A binder for this head-tail adaptor protein from Aurantimonadaceae faces a mixed surface. Exposed leucines and aromatic rings lie among charged and polar side chains, so covering the oily patches also means finding partners for groups that would otherwise face water. All structures and binding verdicts here are computed, not measured.

The target sequence is MALDVSAAFNSRLTTAATHERDVGGGYDADGYAVPGTTQTTAIRASIQPLSAKEFDNMPEGLRDEAQAKVFTRFPLEPADRIITGERYKVLSVDDWQPLGGYSRAILGALR

The starting minibinder is SNELSAAELRQYVKERAPVYFDKYGTDDKAAMWELFIRELKEKGLVPSEEDLELLGAEMADEYQNELIARRHQ

Computed backbone of the complex, before any changes:
Amino acid sequence: MALDVSAAFNSRLTTAATHERDVGGGYDADGYAVPGTTQTTAIRASIQPLSAKEFDNMPEGLRDEAQAKVFTRFPLEPADRIITGERYKVLSVDDWQPLGGYSRAILGALR
Amino acid sequence: SNELSAAELRQYVKERAPVYFDKYGTDDKAAMWELFIRELKEKGLVPSEEDLELLGAEMADEYQNELIARRHQ
């Protein structure tokens, strides 16, 4: 009998995730350093494994780090982080214009 | 209801992308996406607009993967 763990994570096609992006930093009007902050946003994402064909088609540098692909309505940028239970970093974002408002990106492991 | 599971919908996408490529043989992903979405709506397979839009994005991805795979043959 297979354990159905998908029931705990089964929204139809997406799962809850947390998006993180480091922003800011610099100096205020008085010249004092202002540390950067992390913006955190609750998002919905589809995170899928990469196929052998997808690995074969990647630039060599990206291939070494790639772990998964993600689809989300949230606009992604490289170096963003996606947290689900696993921690991922956004390695590259496709310019994939007619995707119904979804970004596609390649994810790597984040320590 | 007659709704397919998420796994069944994704499998349907993987099966249909090569069919669309064979039938239309075009690089126009937007046109293929529109035809795919119309087919799903006509069949009553995708109940929500959010699911439909995600499946469209996944279909375009599978179509691109199929195109690239065929160029390597």

The 73-residue binder lays its third helix across the site, with further contacts from the first two. Each mutant is compared with the parent sequence, meaning the best design up to that point.

With p.Lys29Pro and p.Glu58Arg, predicted binding is far weaker. In helix 3, Glu58 hydrogen-bonds to target Ser46 and rests against Phe71, while Lys29 in helix 2 only grazes target Trp96. The mutant has no reliable docked structure. Either the charge reversal or a helix-disrupting proline could be responsible.

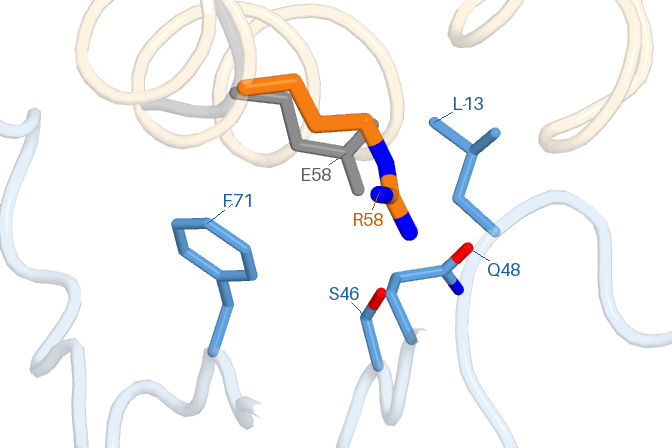
The p.Glu58Arg mutant is laid onto the parent pose near target Leu13, Ser46, Gln48 and Phe71, with the old side chain gray, the new one orange and target residues blue. Each close-up shows one of several predicted models, with close polar atoms joined by dashes; the discussion ignores those that don't recur across predictions.

The pair p.Ala57Ser and p.Asp61Ile is far inferior by the score. Binder Ala57 touches target Tyr102, and binder Asp61 forms salt bridges with target Lys69 and Arg104. Isoleucine cannot pair with those charges, which may explain the uncertain docking, although serine could contribute.

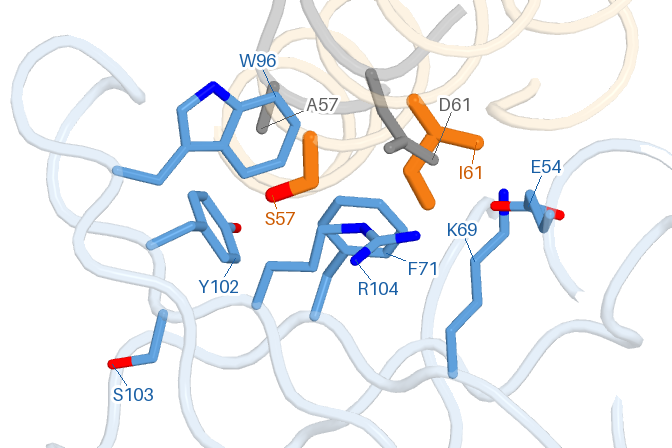
The replacements p.Asp61Ile and p.Ala57Ser are overlaid on the parent pose near target Lys69, Tyr102 and Arg104.

The replacement p.Ala57Leu leaves predicted binding about the same. Leucine keeps the contact with target Tyr102 and reaches Phe9. The binder shifts, gaining contacts with target Ala8, Asn10 and Ser11 but losing others, including a salt bridge to Arg73. These changes appear to cancel, and the parent sequence stays.

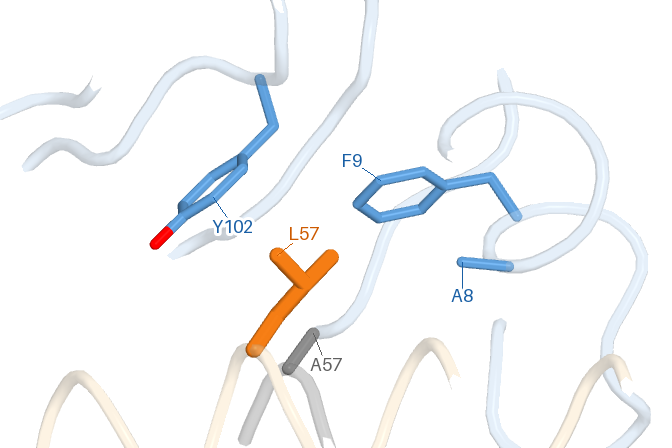
The site of p.Ala57Leu, with the old binder laid onto the new pose, adjoins target Ala8, Phe9 and Tyr102.

Together, p.Trp33Phe and p.Leu54Met are expected to hurt. Trp33 in helix 2 leans on target Leu99, while Leu54 in helix 3 nestles among target Leu13, Ser46, Phe71 and Tyr102. Both replacements remain hydrophobic, yet no convincing complex results, and their effects cannot be separated.

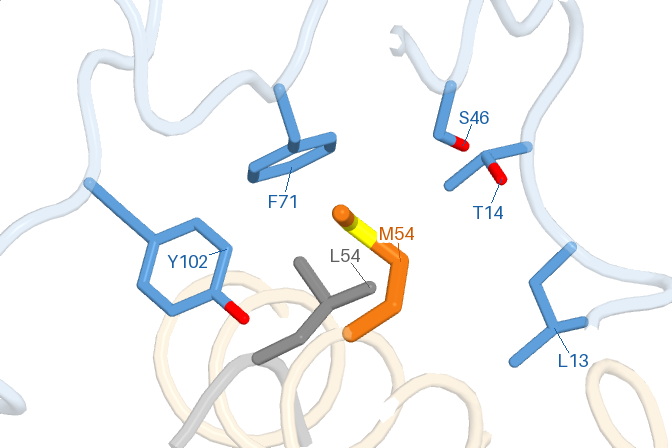
Target Leu13, Ser46, Phe71 and Tyr102 surround p.Leu54Met.

By the score, p.Ile68Ser is about level with the parent sequence and is not retained. Near the end of helix 3, isoleucine lies against target Asn57, which the smaller serine scarcely reaches. New polar contacts, from binder Glu50 to target Arg73 and binder Glu58 to target Gln48, may compensate.

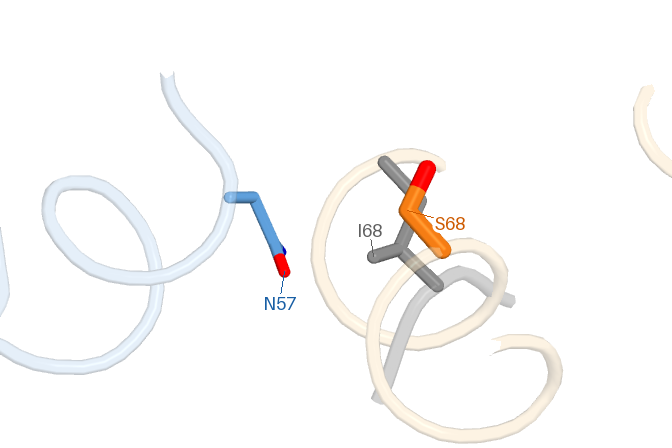
The replacement p.Ile68Ser is shown beside target Asn57.

With p.Ala30Lys and p.Asn65Gln, predicted binding is stronger. Ala30 in helix 2 has no steady partner, whereas lysine reaches target Leu99. In helix 3, the longer glutamine still touches target Glu54 but trades a hydrogen bond to it for hydrogen bonding with Asn57. Binder Gln64 also meets target Trp96. Added reach at either position could explain the gain, and both replacements enter the parent sequence.

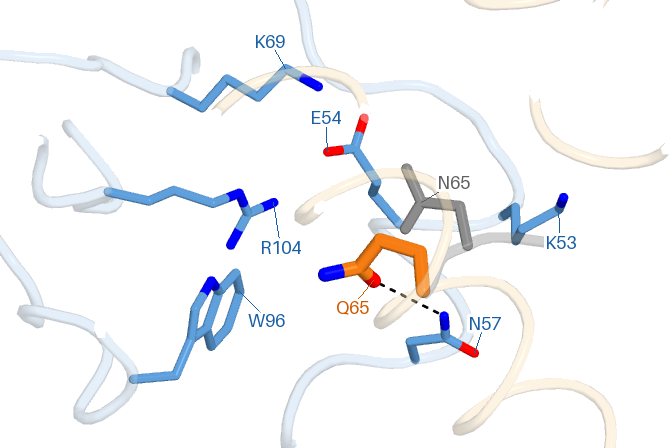
The replacement p.Asn65Gln appears with target Lys53, Glu54, Asn57 and Trp96.

The p.Asp51Glu mutant is inferior by the score. Early in helix 3, Asp51 hydrogen-bonds to target Ser11 and the backbone of Arg12. Glutamate gives up these bonds for a salt bridge with Arg12. Since the charge is unchanged, the extra methylene probably spoils the fit to this loop.

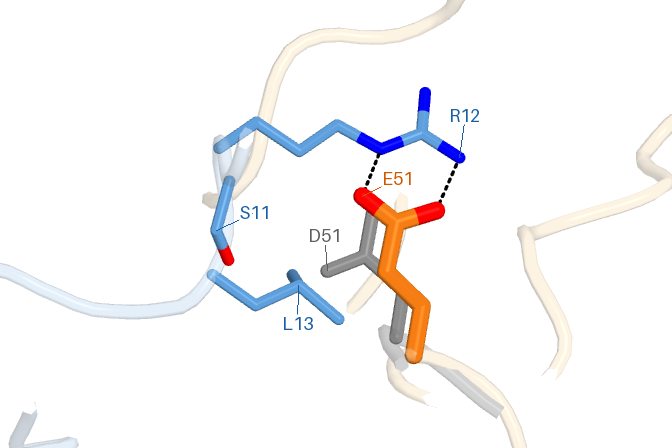
Target Ser11, Arg12 and Leu13 border p.Asp51Glu.

At the same position, p.Asp51Asn is expected to hurt greatly. Asparagine is about the size of aspartate, but the mutant cannot be placed with confidence. The neutral amide substitutes a hydrogen-bond donor for an acceptor, which may suit the donors of target Ser11 and Arg12 poorly.

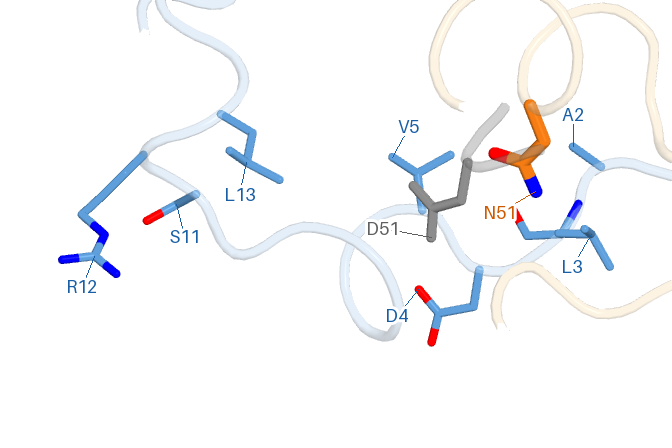
The replacement p.Asp51Asn is drawn with target Ala2 through Val5 and Ser11 through Leu13.

Combining p.Asp51Arg with p.Gln64His makes predicted binding far weaker and leaves the docking unresolved. Arginine puts a long cation where a short acid engages the target's Ser11 loop, a plausible cause. Histidine may also disturb the contact between binder position 64 and target Trp96.

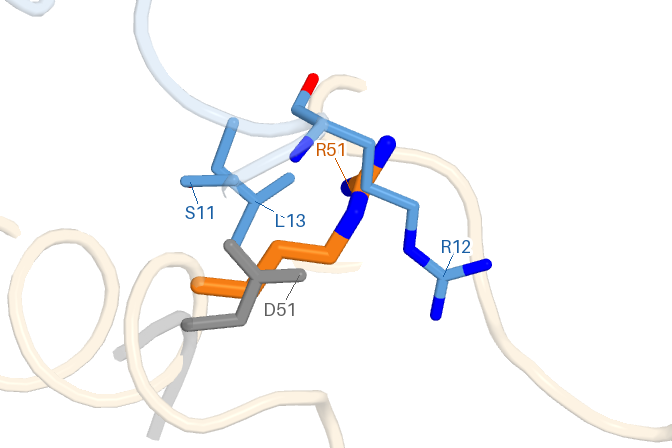
The p.Asp51Arg mutant is superimposed on the parent pose beside target Ser11, Arg12 and Leu13.

The single replacement p.Asp61Tyr is far inferior by the score, with no dependable binding mode. Although binder Asp61 lies near the target acids Glu54 and Asp94, it pairs with Lys69 and Arg104. A bulky neutral ring cannot make those salt bridges and may crowd target Phe71 and Trp96.

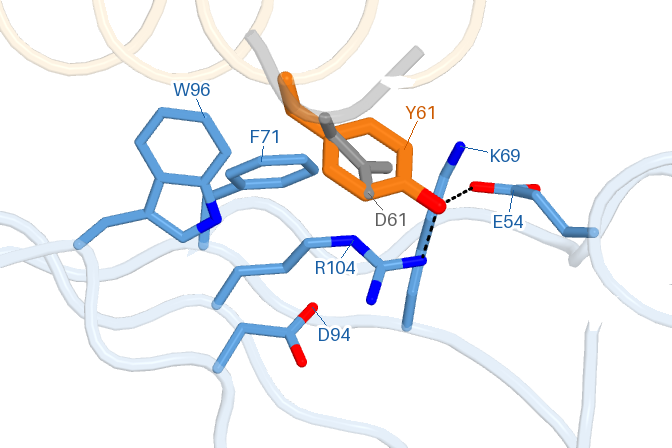
The site of p.Asp61Tyr includes target Glu54, Lys69, Phe71, Asp94, Trp96 and Arg104.

Introducing p.Glu62Tyr and p.Gln65Arg is expected to hurt severely. Binder Glu62 only brushes target Lys69, whereas binder Gln65 hydrogen-bonds to target Asn57. Position 65 thus seems to have more to lose, but this mutant yields no trustworthy complex and does not distinguish the two replacements.

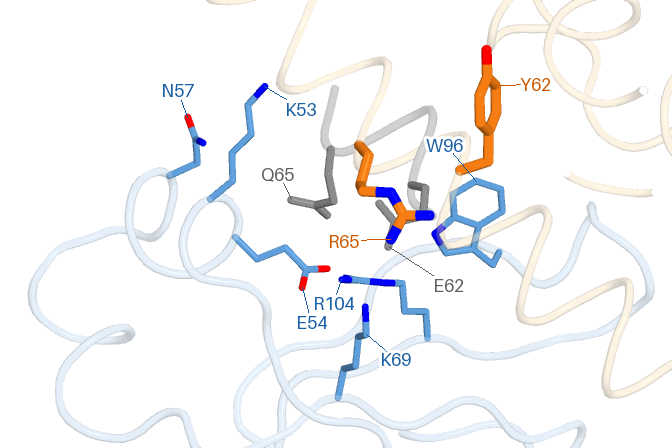
The replacements p.Gln65Arg and p.Glu62Tyr are shown near target Lys53, Glu54, Asn57 and Lys69.

For p.Glu53Lys with p.Ile68Leu, predicted binding is much weaker. Glu53 in helix 3 forms a salt bridge with target Arg73; lysine sets a like charge there instead, though it touches target Tyr102. Binder Leu68 preserves the contact with target Asn57, so repulsion is the likelier cause.

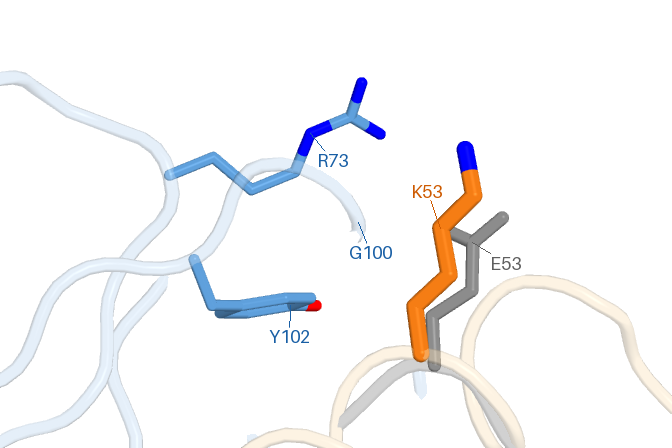
Target Arg73, Gly100 and Tyr102 are drawn around p.Glu53Lys.

The mutant carrying p.Leu55Met and p.Glu58Tyr is far inferior by the score. In the parent sequence, Leu55 contacts target Leu13, and Glu58 hydrogen-bonds to target Gln48 while touching Phe71. No clear docking emerges. Tyrosine may fit this partly polar patch badly, but methionine's share is unknown.

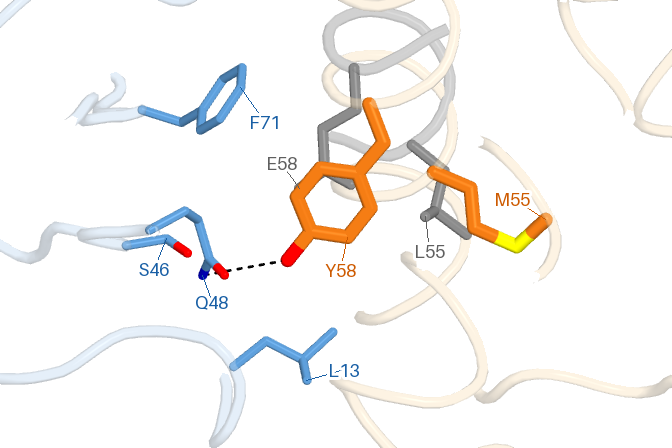
The replacements p.Glu58Tyr and p.Leu55Met appear with target Leu13, Ser46, Gln48 and Phe71.

On its own, p.Gln65Arg makes predicted binding far weaker, so it needs no accompanying change at position 62 to unsettle the complex. Arginine might seem a natural partner for target Glu54, but it probably cannot reproduce glutamine's bonds to Asn57, and nearby target Lys53 may repel it.

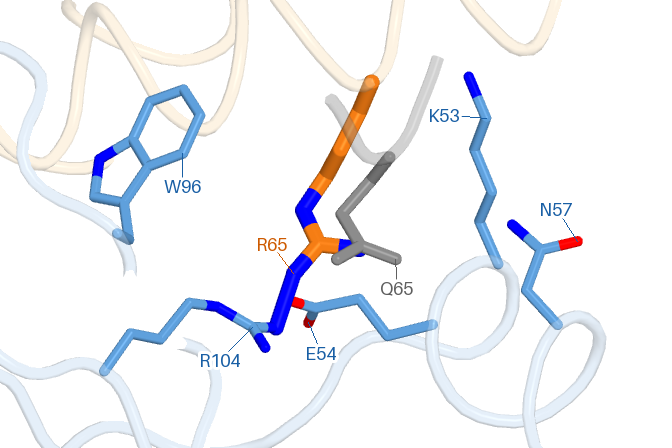
The replacement p.Gln65Arg is shown among target Lys53, Glu54, Asn57, Trp96 and Arg104.

The replacement p.Trp33Gly is expected to help greatly and joins the parent sequence. Glycine almost abandons tryptophan's contact with target Leu99, but binder Glu34 and Ala57 now meet that leucine. Binder Lys29 settles against target Trp96 as binder Gln64 loses that contact. Removing the large ring apparently lets neighboring residues approach, outweighing glycine's usual cost in a helix. The earlier phenylalanine would have retained most of that bulk.

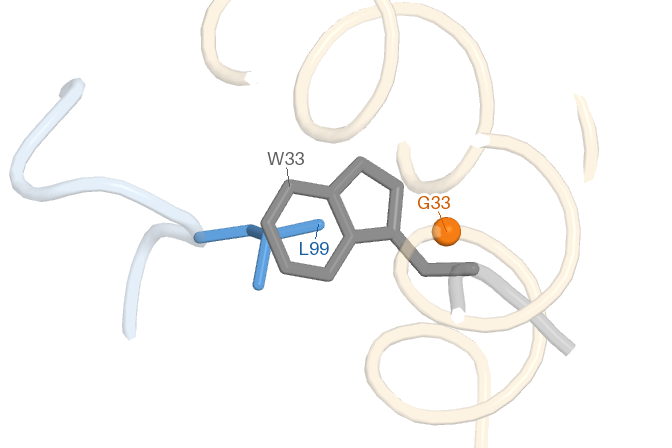
The replacement p.Trp33Gly is shown next to target Leu99.

With p.Ile37Val and p.Asp51Arg, predicted binding is weaker. Valine loses a marginal contact between helix 2 and target Leu99. Arginine still touches target Leu13 but lacks the hydrogen bond to Ser11. Binder Ala57 also leaves target Leu99, and binder Glu58 loses its bond to target Ser46. The other results at position 51 point toward arginine as the cause.

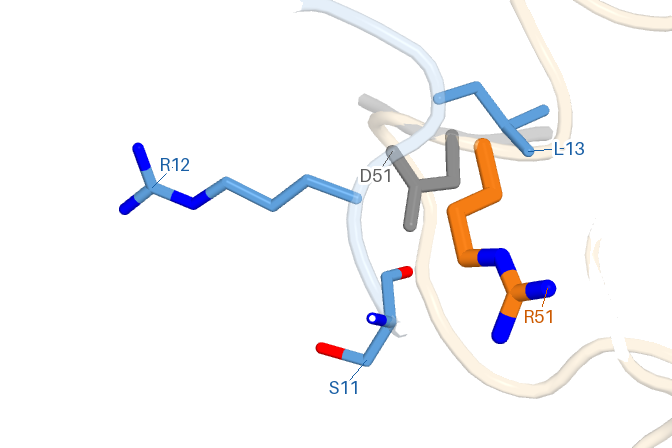
Target Ser11, Arg12 and Leu13 lie alongside p.Asp51Arg.

The p.Leu54Ile mutant is roughly equivalent by the score, and leucine stays. Isoleucine keeps the contacts with target Leu13, Phe71 and Tyr102, though not Ser46. Binder Lys30 and Ala57 leave target Leu99, while the lysine gains a hydrogen bond to the backbone of target Gln97. The hydrophobic patch seems to accept either isomer.

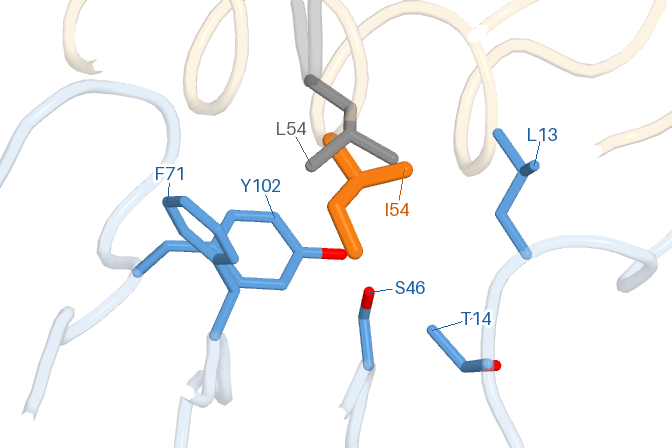
The replacement p.Leu54Ile sits among target Leu13, Ser46, Phe71 and Tyr102.

Pairing p.Arg10Pro with p.Lys29Leu is expected to hurt badly. Arg10 in helix 1 hydrogen-bonds to target Ser46, Gln48 and the backbone of Leu13, while binder Lys29 rests on target Trp96. The mutant's placement is uncertain. Proline cannot supply arginine's bonds and may distort the helix, although an effect of leucine is not excluded.

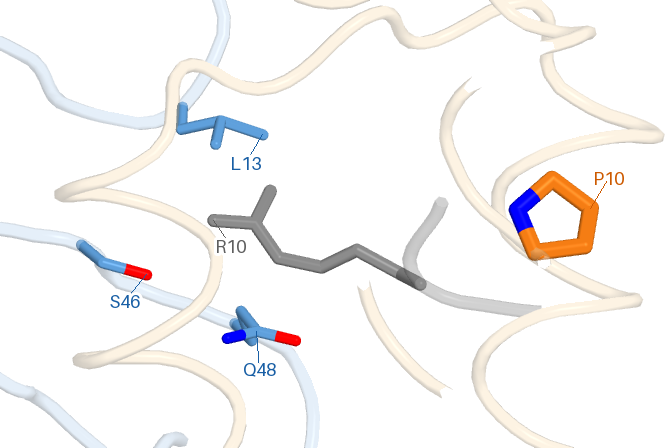
The p.Arg10Pro mutant is laid onto the parent pose near target Leu13, Ser46 and Gln48.

The best design overall carries p.Ala30Lys, p.Trp33Gly and p.Asn65Gln. Its interface is modelled with confidence, and its predicted binding is far stronger than that of the start.

Its sequence is SNELSAAELRQYVKERAPVYFDKYGTDDKKAMGELFIRELKEKGLVPSEEDLELLGAEMADEYQQELIARRHQ

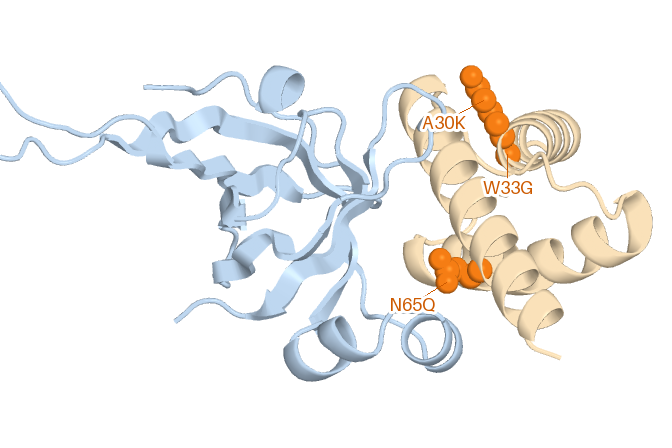
The whole final complex shows the target in pale blue and the binder in pale orange, with side chains that differ from the start as orange spheres.

For this target, the predictions favor a third helix with a hydrophobic center and well-placed acids. Leucine or isoleucine at binder position 54 covers target Leu13, Phe71 and Tyr102. Single replacements support aspartate at 51 for the target's Ser11 loop, aspartate at 61 for target Lys69 and Arg104, and glutamine over arginine at 65 for target Asn57. Paired replacements suggest, less firmly, keeping binder Glu53 opposite target Arg73, and binder Arg10 and Glu58 opposite target Ser46 and Gln48.

On helix 2, the predictions favor glycine over tryptophan at position 33, with binder Lys29, Lys30 and Glu34 meeting target Trp96 and Leu99. Binder positions 57 and 68 tolerate some variation. The changes to avoid are neutralizing or reversing the key acids, lengthening the side chain at 51, adding bulk at 33 and, probably, putting proline into the contacting helices.